The target was the flagellar export chaperone FlgN from an unclassified Colwellia.

Target sequence: MAALAAEQLIAQQLLNLQQLEHLLSVEKEILQQQDPEALISVTEQKRALLEAIQKLDEQNAQNILVKNEIASGIHHKDITEIEAILLRCKDKNHINGQIIQHSSLAAERMKNSLLENHNRSSMTYNSKGKKSGGLSSLGIKA

Starting nanobody, numbered sequentially rather than by an antibody scheme: QVQLQESGGGLVQPGGSLRLSCAASGTGSGILNAGWYRQAPGKERELVASIIIWNVTIYAESVEGRFTISRDNVKNTLYLQMNSLKPEDTAMYYCRDERRGSWGQGTQVTVSS

Modelled complex:
Amino acid sequence: MAALAAEQLIAQQLLNLQQLEHLLSVEKEILQQQDPEALISVTEQKRALLEAIQKLDEQNAQNILVKNEIASGIHHKDITEIEAILLRCKDKNHINGQIIQHSSLAAERMKNSLLENHNRSSMTYNSKGKKSGGLSSLGIKA
Amino acid sequence: QVQLQESGGGLVQPGGSLRLSCAASGTGSGILNAGWYRQAPGKERELVASIIIWNVTIYAESVEGRFTISRDNVKNTLYLQMNSLKPEDTAMYYCRDERRGSWGQGTQVTVSS
């Protein structure tokens, strides 16, 4: 199998981030509705998407062809949009974390649901940064 | 509004080294596209080094091989390691958040015997 072109790798990550931004908006609505079953579903979708984003982030950070093309400026539009979406995603995730921290009723309902499911989904706001120098530093955790 | 604070400047002899830091605050999103600039007396401010996503780095020809830009996304801090310093490197050094257009206040680097 041939390696993907830098354009395709960049475009795939842009798509992943657009999906993440949408999912974070859906997460906010679910948190405000205090629906623990819907939140479990969104959390799993978010986890899977974050894993895909991180995998591609690590691949791109080590791909010399991708890095050289970015340095030359030929992907400027896509990189600018990726950066803009990343900033919005971090802001949205911060807001969602504040909703969780300040909602004792939502936290209590989620705690009861998670205990019944043996805590299979994480509802935490925090995550650990990575040294990849990019997308893994979003601090978003499923 | 992002706030940038540079540090690490000072007086150093030719051939010496300095490490500049730029701490970013006032933003939960951090800094994704950042650069170091410098301005010597009587000259225009010029780009020294940039770092963007996936640690793509770009250097001015005059500093390539001697300076290294890096970033710690956990501490939200940008660094410039300056080795083999020359009198020509004497300038006020600024960090910039390229997406937001924000500048730090600068830190003076003076290379003199």

All structures and outcomes here were computational predictions, and binding was never measured.

Round 1 made the edit V56D, which was predicted to be severely damaging. In the parent (the best design so far), Val56 of CDR2 lay against the target's Lys67, Ile70 and Ala71; with aspartate there, no reliable complex was predicted. Burying a carboxylate against this largely nonpolar patch probably cost more than the nearby lysine could repay.

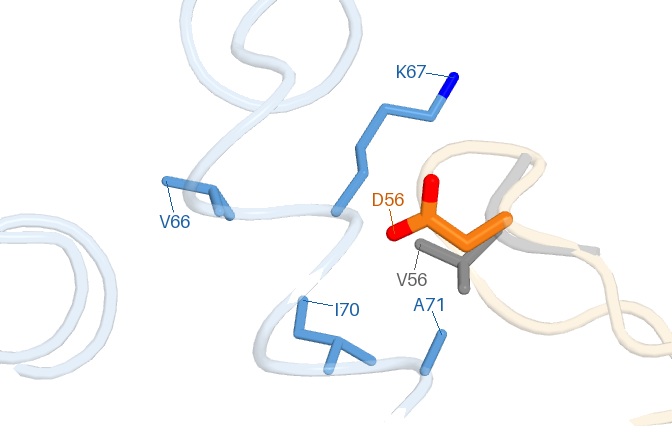
V56D overlaid on the parent's pose, with the old side chain in gray, the new one in orange and target residues Val66, Lys67, Ile70 and Ala71 in blue. Here and below, any dashes link polar atoms that lie close in one sampled model; the text counts only contacts that most of the models share.

In round 2, I53V underperformed in silico and was dropped. Ile53 of CDR2 had touched the target's Ile79 and Glu83, whereas valine kept Ile79 and exchanged Glu83 for Leu135. Valine is one carbon smaller, and it may have filled the space beside the target helix less well.

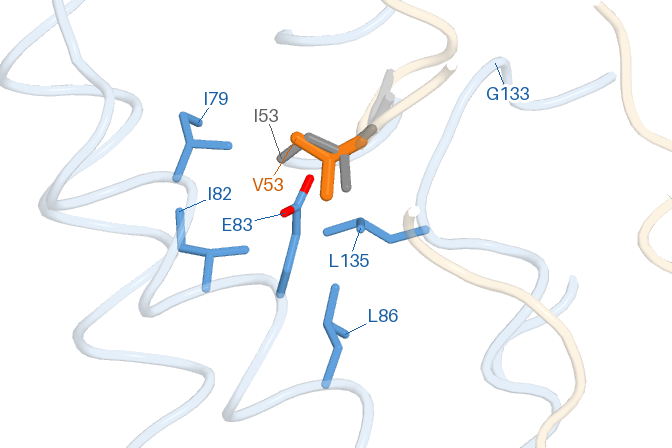
I53V among target residues Ile79, Ile82, Glu83, Leu86 and Leu135.

N55R, in round 3, brought a large predicted loss. Asn55 of CDR2 had only grazed the target's Lys67, yet the arginine variant could not be placed with confidence. So slight a contact did not explain the result. Asparagine readily adopts the backbone angles of tight turns, so it may have been maintaining the shape of the loop.

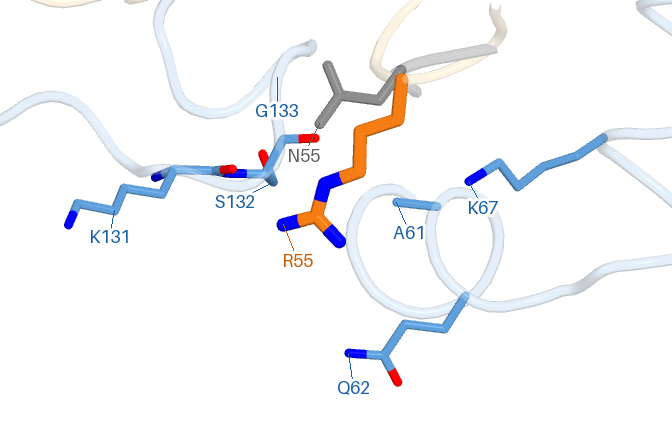
N55R on the parent's pose, near target residues Ala61, Gln62, Lys67 and Lys131.

Round 4 tested W54Y, which was predicted to be tolerated but offered no advantage, so the parent stayed. Trp54 of CDR2 had nestled among the target's Ile10, Gln13, Asp57, Asn60, Ala61, Val66, Ile70 and Ile79, with a hydrogen bond to Asp57. Tyrosine retained Asp57, Asn60, Ala61 and Ile70 and made its hydrogen bond to Asn60. Elsewhere, binder Ile53 reached target Leu135, binder Ile58 left target Ala71, and binder Ser29 lost its hydrogen bond to target Asp91. A smaller aromatic ring with a polar group apparently covered the essential part of this pocket.

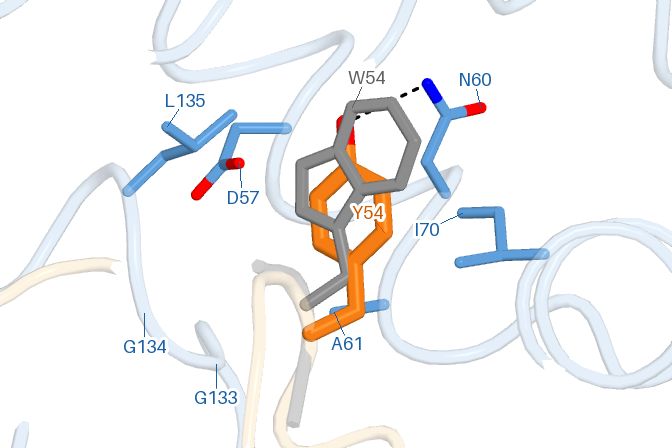
W54Y with target residues Asp57, Asn60, Ala61, Ile70 and Leu135.

With S29V in round 5, the modelled interface neither improved nor deteriorated, and the edit was not kept. Ser29 of CDR1 had rested on the target's Lys90, bonded to it through the backbone, and formed another hydrogen bond to Asp91. Valine, which has no hydroxyl, preserved only the backbone bond. The serine side chain therefore seemed to contribute little, perhaps because water competes well for such polar partners.

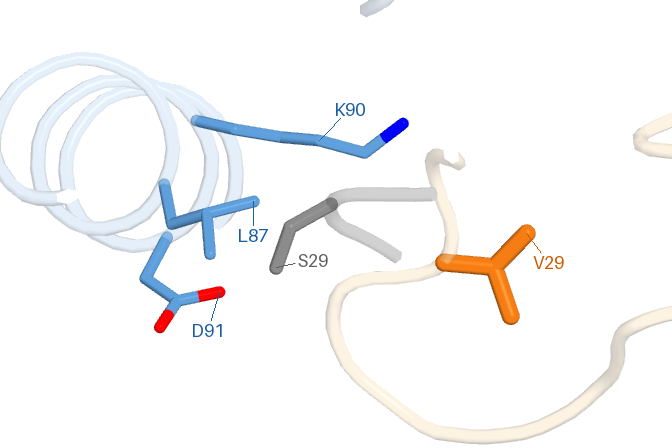
S29V beside target residues Leu87, Lys90 and Asp91.

Round 6 combined W54Q+R99K and was predicted to diminish binding sharply. No dependable binding mode remained. The edits removed both the aromatic ring of binder Trp54 and the CDR3 arginine that had formed a salt bridge with the target's Glu83. Since lysine keeps the positive charge, loss of the ring was the likelier cause, but neither edit was tested alone.

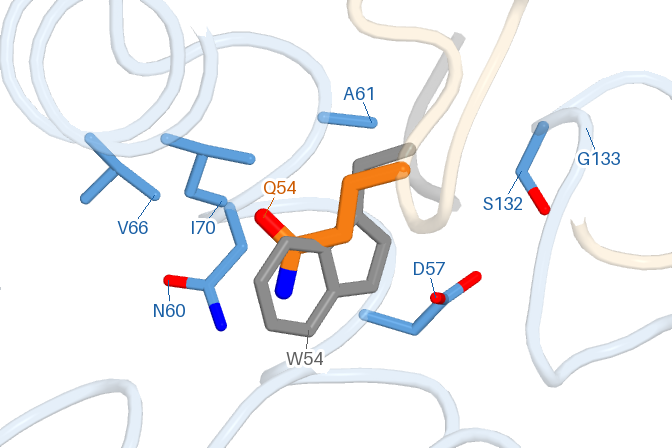
W54Q on the parent's pose, with target residues Asp57, Asn60, Ala61, Val66 and Ile70.

In round 7, N55D underperformed badly in silico. Where binder Asn55 had merely brushed the target's Lys67, the aspartate variant had no convincing position on the target at all. Aspartate is nearly the same shape as asparagine and could in principle pair with a lysine. With both charges now disfavored here, a need for the neutral amide, possibly within the loop itself, seemed more plausible than simple repulsion.

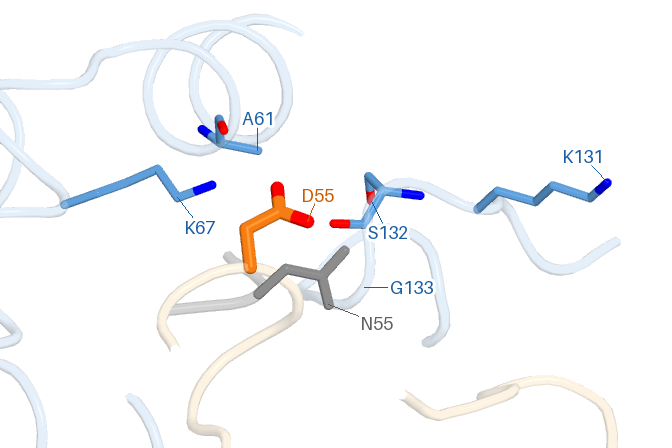
N55D on the parent's pose, near target residues Ala61, Lys67 and Lys131.

R100K made no appreciable predicted difference in round 8 and was not adopted. Arg100 of CDR3 had leaned on the target's Leu87, while lysine found no lasting partner. Binder Ser29 also lost its hydrogen bonds to the target's Lys90 and Asp91. That all of these could go without a penalty suggested that they were secondary contacts.

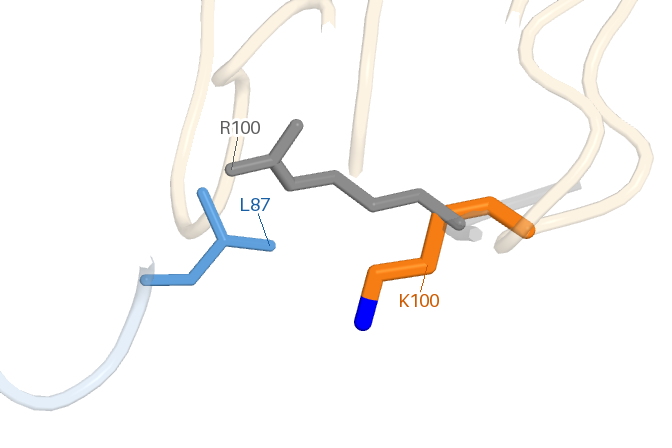
R100K next to target residue Leu87.

Round 9 paired N55T+R99V, and the modelled interface deteriorated drastically. The complex could no longer be predicted with any assurance. Valine could not reproduce the salt bridge from binder Arg99 to target Glu83, and threonine replaced a binder asparagine that had already proved sensitive to change. Either edit could have been responsible, and the starting design remained the parent.

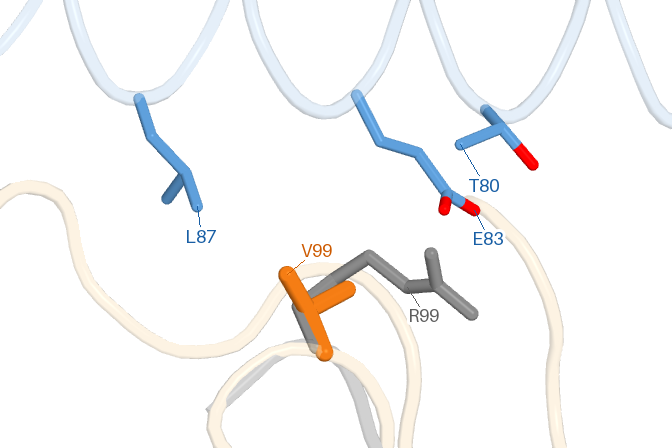
R99V on the parent's pose, with target residues Thr80, Glu83 and Leu87.

L32I, in round 10, was predicted to be advantageous and became part of the parent. This CDR1 residue sat against the target's Glu83, Leu86 and Leu87 both before and after the edit, so no new partner accounted for the gain. Isoleucine branches closer to the backbone than leucine does, which may have steadied the loop or given a closer fit against the two target leucines.

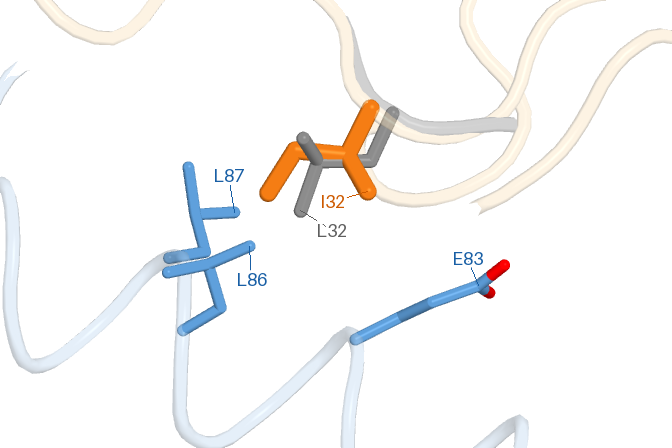
L32I against target residues Glu83, Leu86 and Leu87.

Round 11 introduced G28N+I52R, which outperformed the parent in silico, and both edits were carried forward. In CDR1, Gly28 had made no persistent contact, whereas asparagine lay against the target's His94 and hydrogen-bonded to it. In CDR2, Ile52 had only skimmed the target's Ile70, Ile79 and Glu83; the longer, positively charged arginine formed a hydrogen bond to Thr80 and a salt bridge with Glu83.

Nearby contacts shifted as well. Binder Arg99 left target Glu83, giving up its own salt bridge, and touched target Ala84. Binder Ser29 gained target Leu87, and binder Ile53 lost target Ile79. Both edits added polar interactions, so the credit could not be assigned to either from this round.

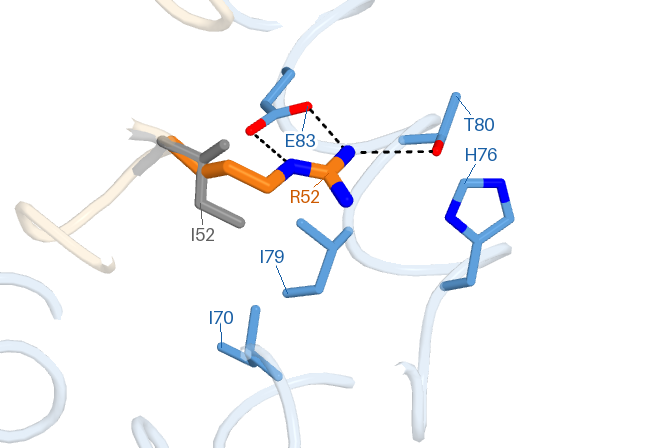
I52R with target residues Ile70, His76, Ile79, Thr80 and Glu83.

In round 12, R52Y produced a large predicted loss and was discarded. Tyrosine touched the target's Ile70 but replaced neither the hydrogen bond to Thr80 nor the salt bridge with Glu83. The neighboring binder Ile53 regained target Ile79 while losing its packing and backbone hydrogen bond with Glu83, and binder Arg99 came away from target Leu87. This single edit suggested that Arg52 had become an anchor, holding CDR2 against the acidic side chain in a way that a neutral ring could not.

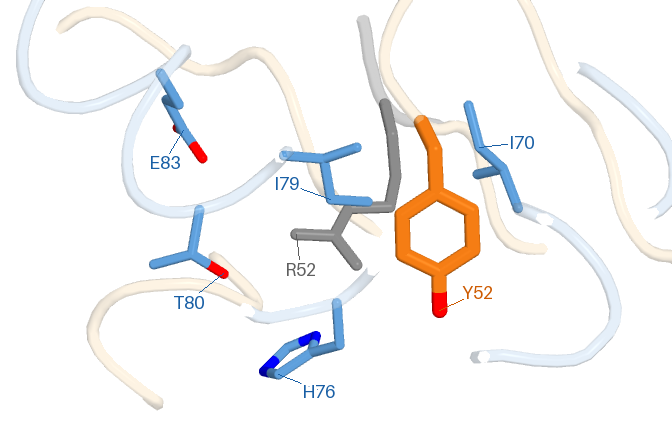
R52Y with target residues Ile70, His76, Ile79, Thr80 and Glu83.

G30T, the edit in round 13, was predicted to be tolerated without benefit, leaving the parent unchanged. Gly30 of CDR1 had scarcely reached the target's Leu87, while threonine settled against both Leu87 and Lys90, and binder Ile53 picked up target Leu86. In exchange, binder Asn28 lost its hydrogen bond and packing with target His94, and binder Ser29 lost Leu87. The added and forfeited contacts appeared to cancel.

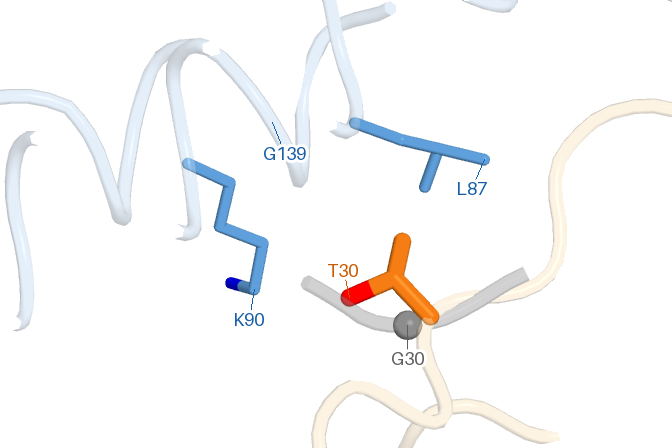
G30T near target residues Leu87, Lys90 and Gly139.

Round 14 tried S29T+R52Y, a pair predicted to be highly damaging. Binder Ser29 had contacted the target's Leu87 and Lys90 and hydrogen-bonded to Asp91; threonine kept only Leu87. Binder Tyr52 lay on the target's Ile70 and Ile79, again without the polar links of arginine. Binder Asn28 also lost target His94, and binder Ile32 lost target Leu87. Although binder Arg99 returned to touch target Glu83, binder Asp97 now sat close to that glutamate, bringing like charges together. R52Y alone had already caused a large loss, so the effect of S29T remained unclear, and neither was kept.

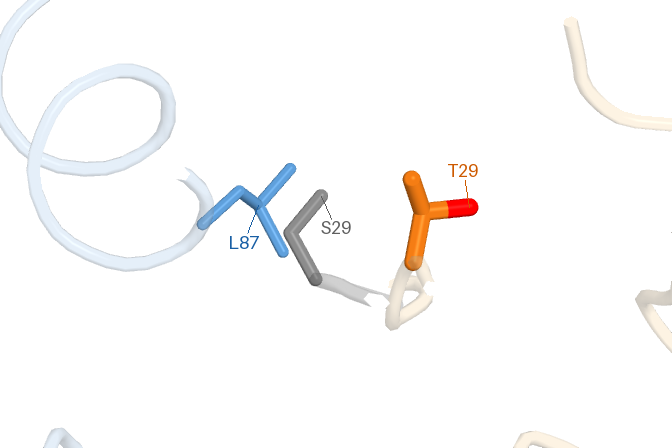
S29T beside target residue Leu87, with the parent overlaid on the variant's pose.

With N33H in round 15, the modelled interface improved, and the variant became the parent. Asn33 of CDR1 had both touched and hydrogen-bonded to the target's Glu83. Histidine kept the contact without the bond, and binder Arg99 lost target Ala84. These changes did not explain an improvement, although the flat imidazole ring may have fitted the space beside the glutamate better.

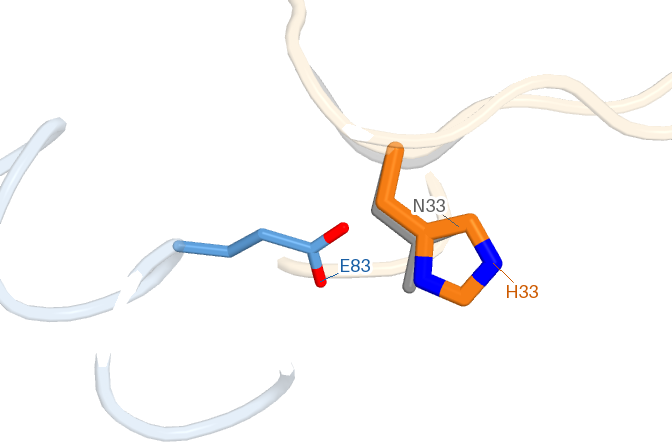
N33H next to target residue Glu83.

In round 16, H33R was predicted to diminish binding, so histidine stayed. Arginine rested on the target's Glu83 as histidine had, but formed no salt bridge despite its charge. The binder's Ser29 and Arg99 both lost target Leu87, with Arg99 shifting to target Ala84. Because binder Arg52 already engaged the glutamate, another long, positive side chain may simply have crowded the site.

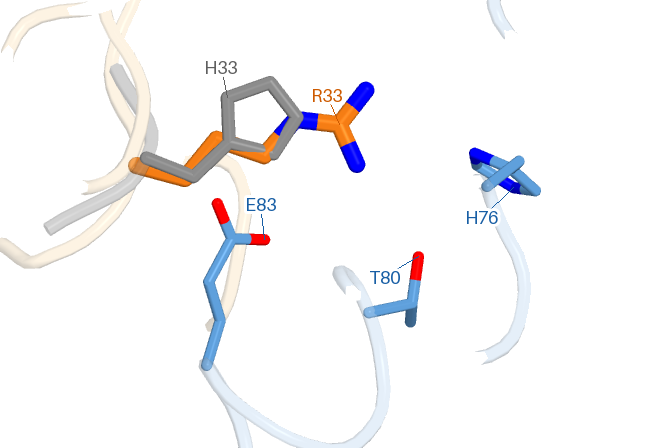
H33R with target residues His76, Thr80 and Glu83.

Round 17 joined I53Y+W54D, which underperformed the parent by a wide margin in silico. The variant found no credible docking position. Binder Ile53 had held the target's Glu83 through packing and a backbone hydrogen bond, and binder Trp54 had filled the pocket containing target Asp57. An aspartate at 54 would leave most of that pocket empty and bring two acids together, while tyrosine might have been too bulky at 53. Their contributions could not be separated.

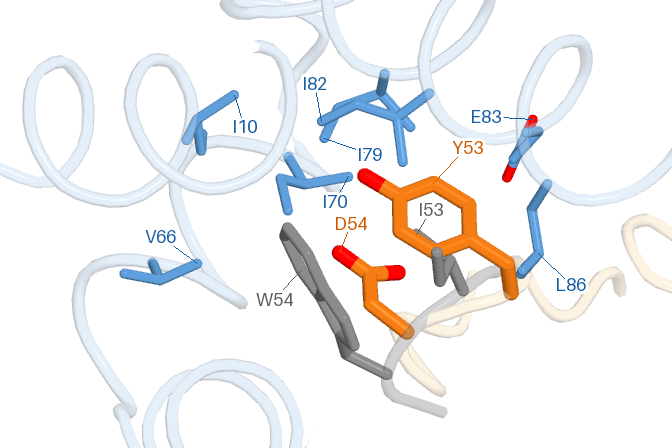
I53Y+W54D on the parent's pose, with target residues Ile10, Val66, Ile70, Ile79, Ile82, Glu83 and Leu86.

The best design overall came from round 15 and carried G28N+L32I+N33H+I52R. It far outperformed the starting nanobody in silico, and its interface was predicted with confidence.

Final sequence: QVQLQESGGGLVQPGGSLRLSCAASGTNSGIIHAGWYRQAPGKERELVASIRIWNVTIYAESVEGRFTISRDNVKNTLYLQMNSLKPEDTAMYYCRDERRGSWGQGTQVTVSS

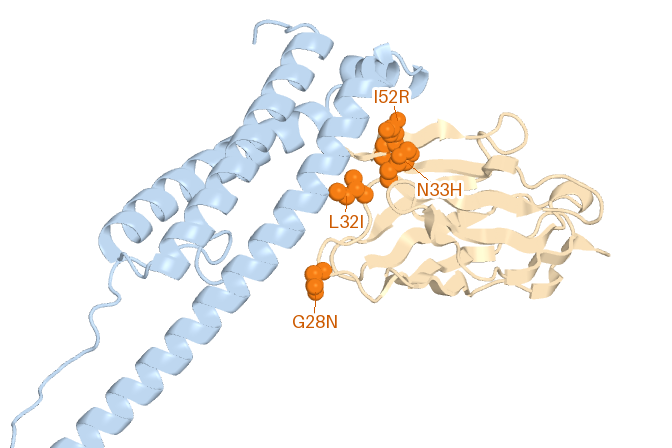
The whole final complex, with the target in pale blue, the binder in pale orange and the side chains that differ from the start as orange spheres.

Against this helical face of FlgN, the predictions favored a binder that combined nonpolar packing with a well-placed positive charge. In CDR2, that meant an aromatic residue at 54, tryptophan or tyrosine, for the pocket around the target's Asp57, Asn60, Ala61 and Ile70. Around it they favored isoleucine over valine at 53, asparagine at 55 despite its minimal contact, and a nonpolar valine at 56. Arginine at 52 supplied the charge, engaging the target's Thr80 and Glu83.

In CDR1, the predictions preferred isoleucine at 32 against the target's Leu86 and Leu87, and histidine at 33 beside its Glu83. Asparagine at 28 reached target His94, though its own contribution was never isolated. Binder positions 29, 30 and 100 each accepted a single edit with little predicted effect. The changes to avoid were a charge at 55, an acid at 56, tyrosine in place of Arg52, an additional arginine at 33 and, on the evidence of paired edits only, loss of the aromatic ring at 54.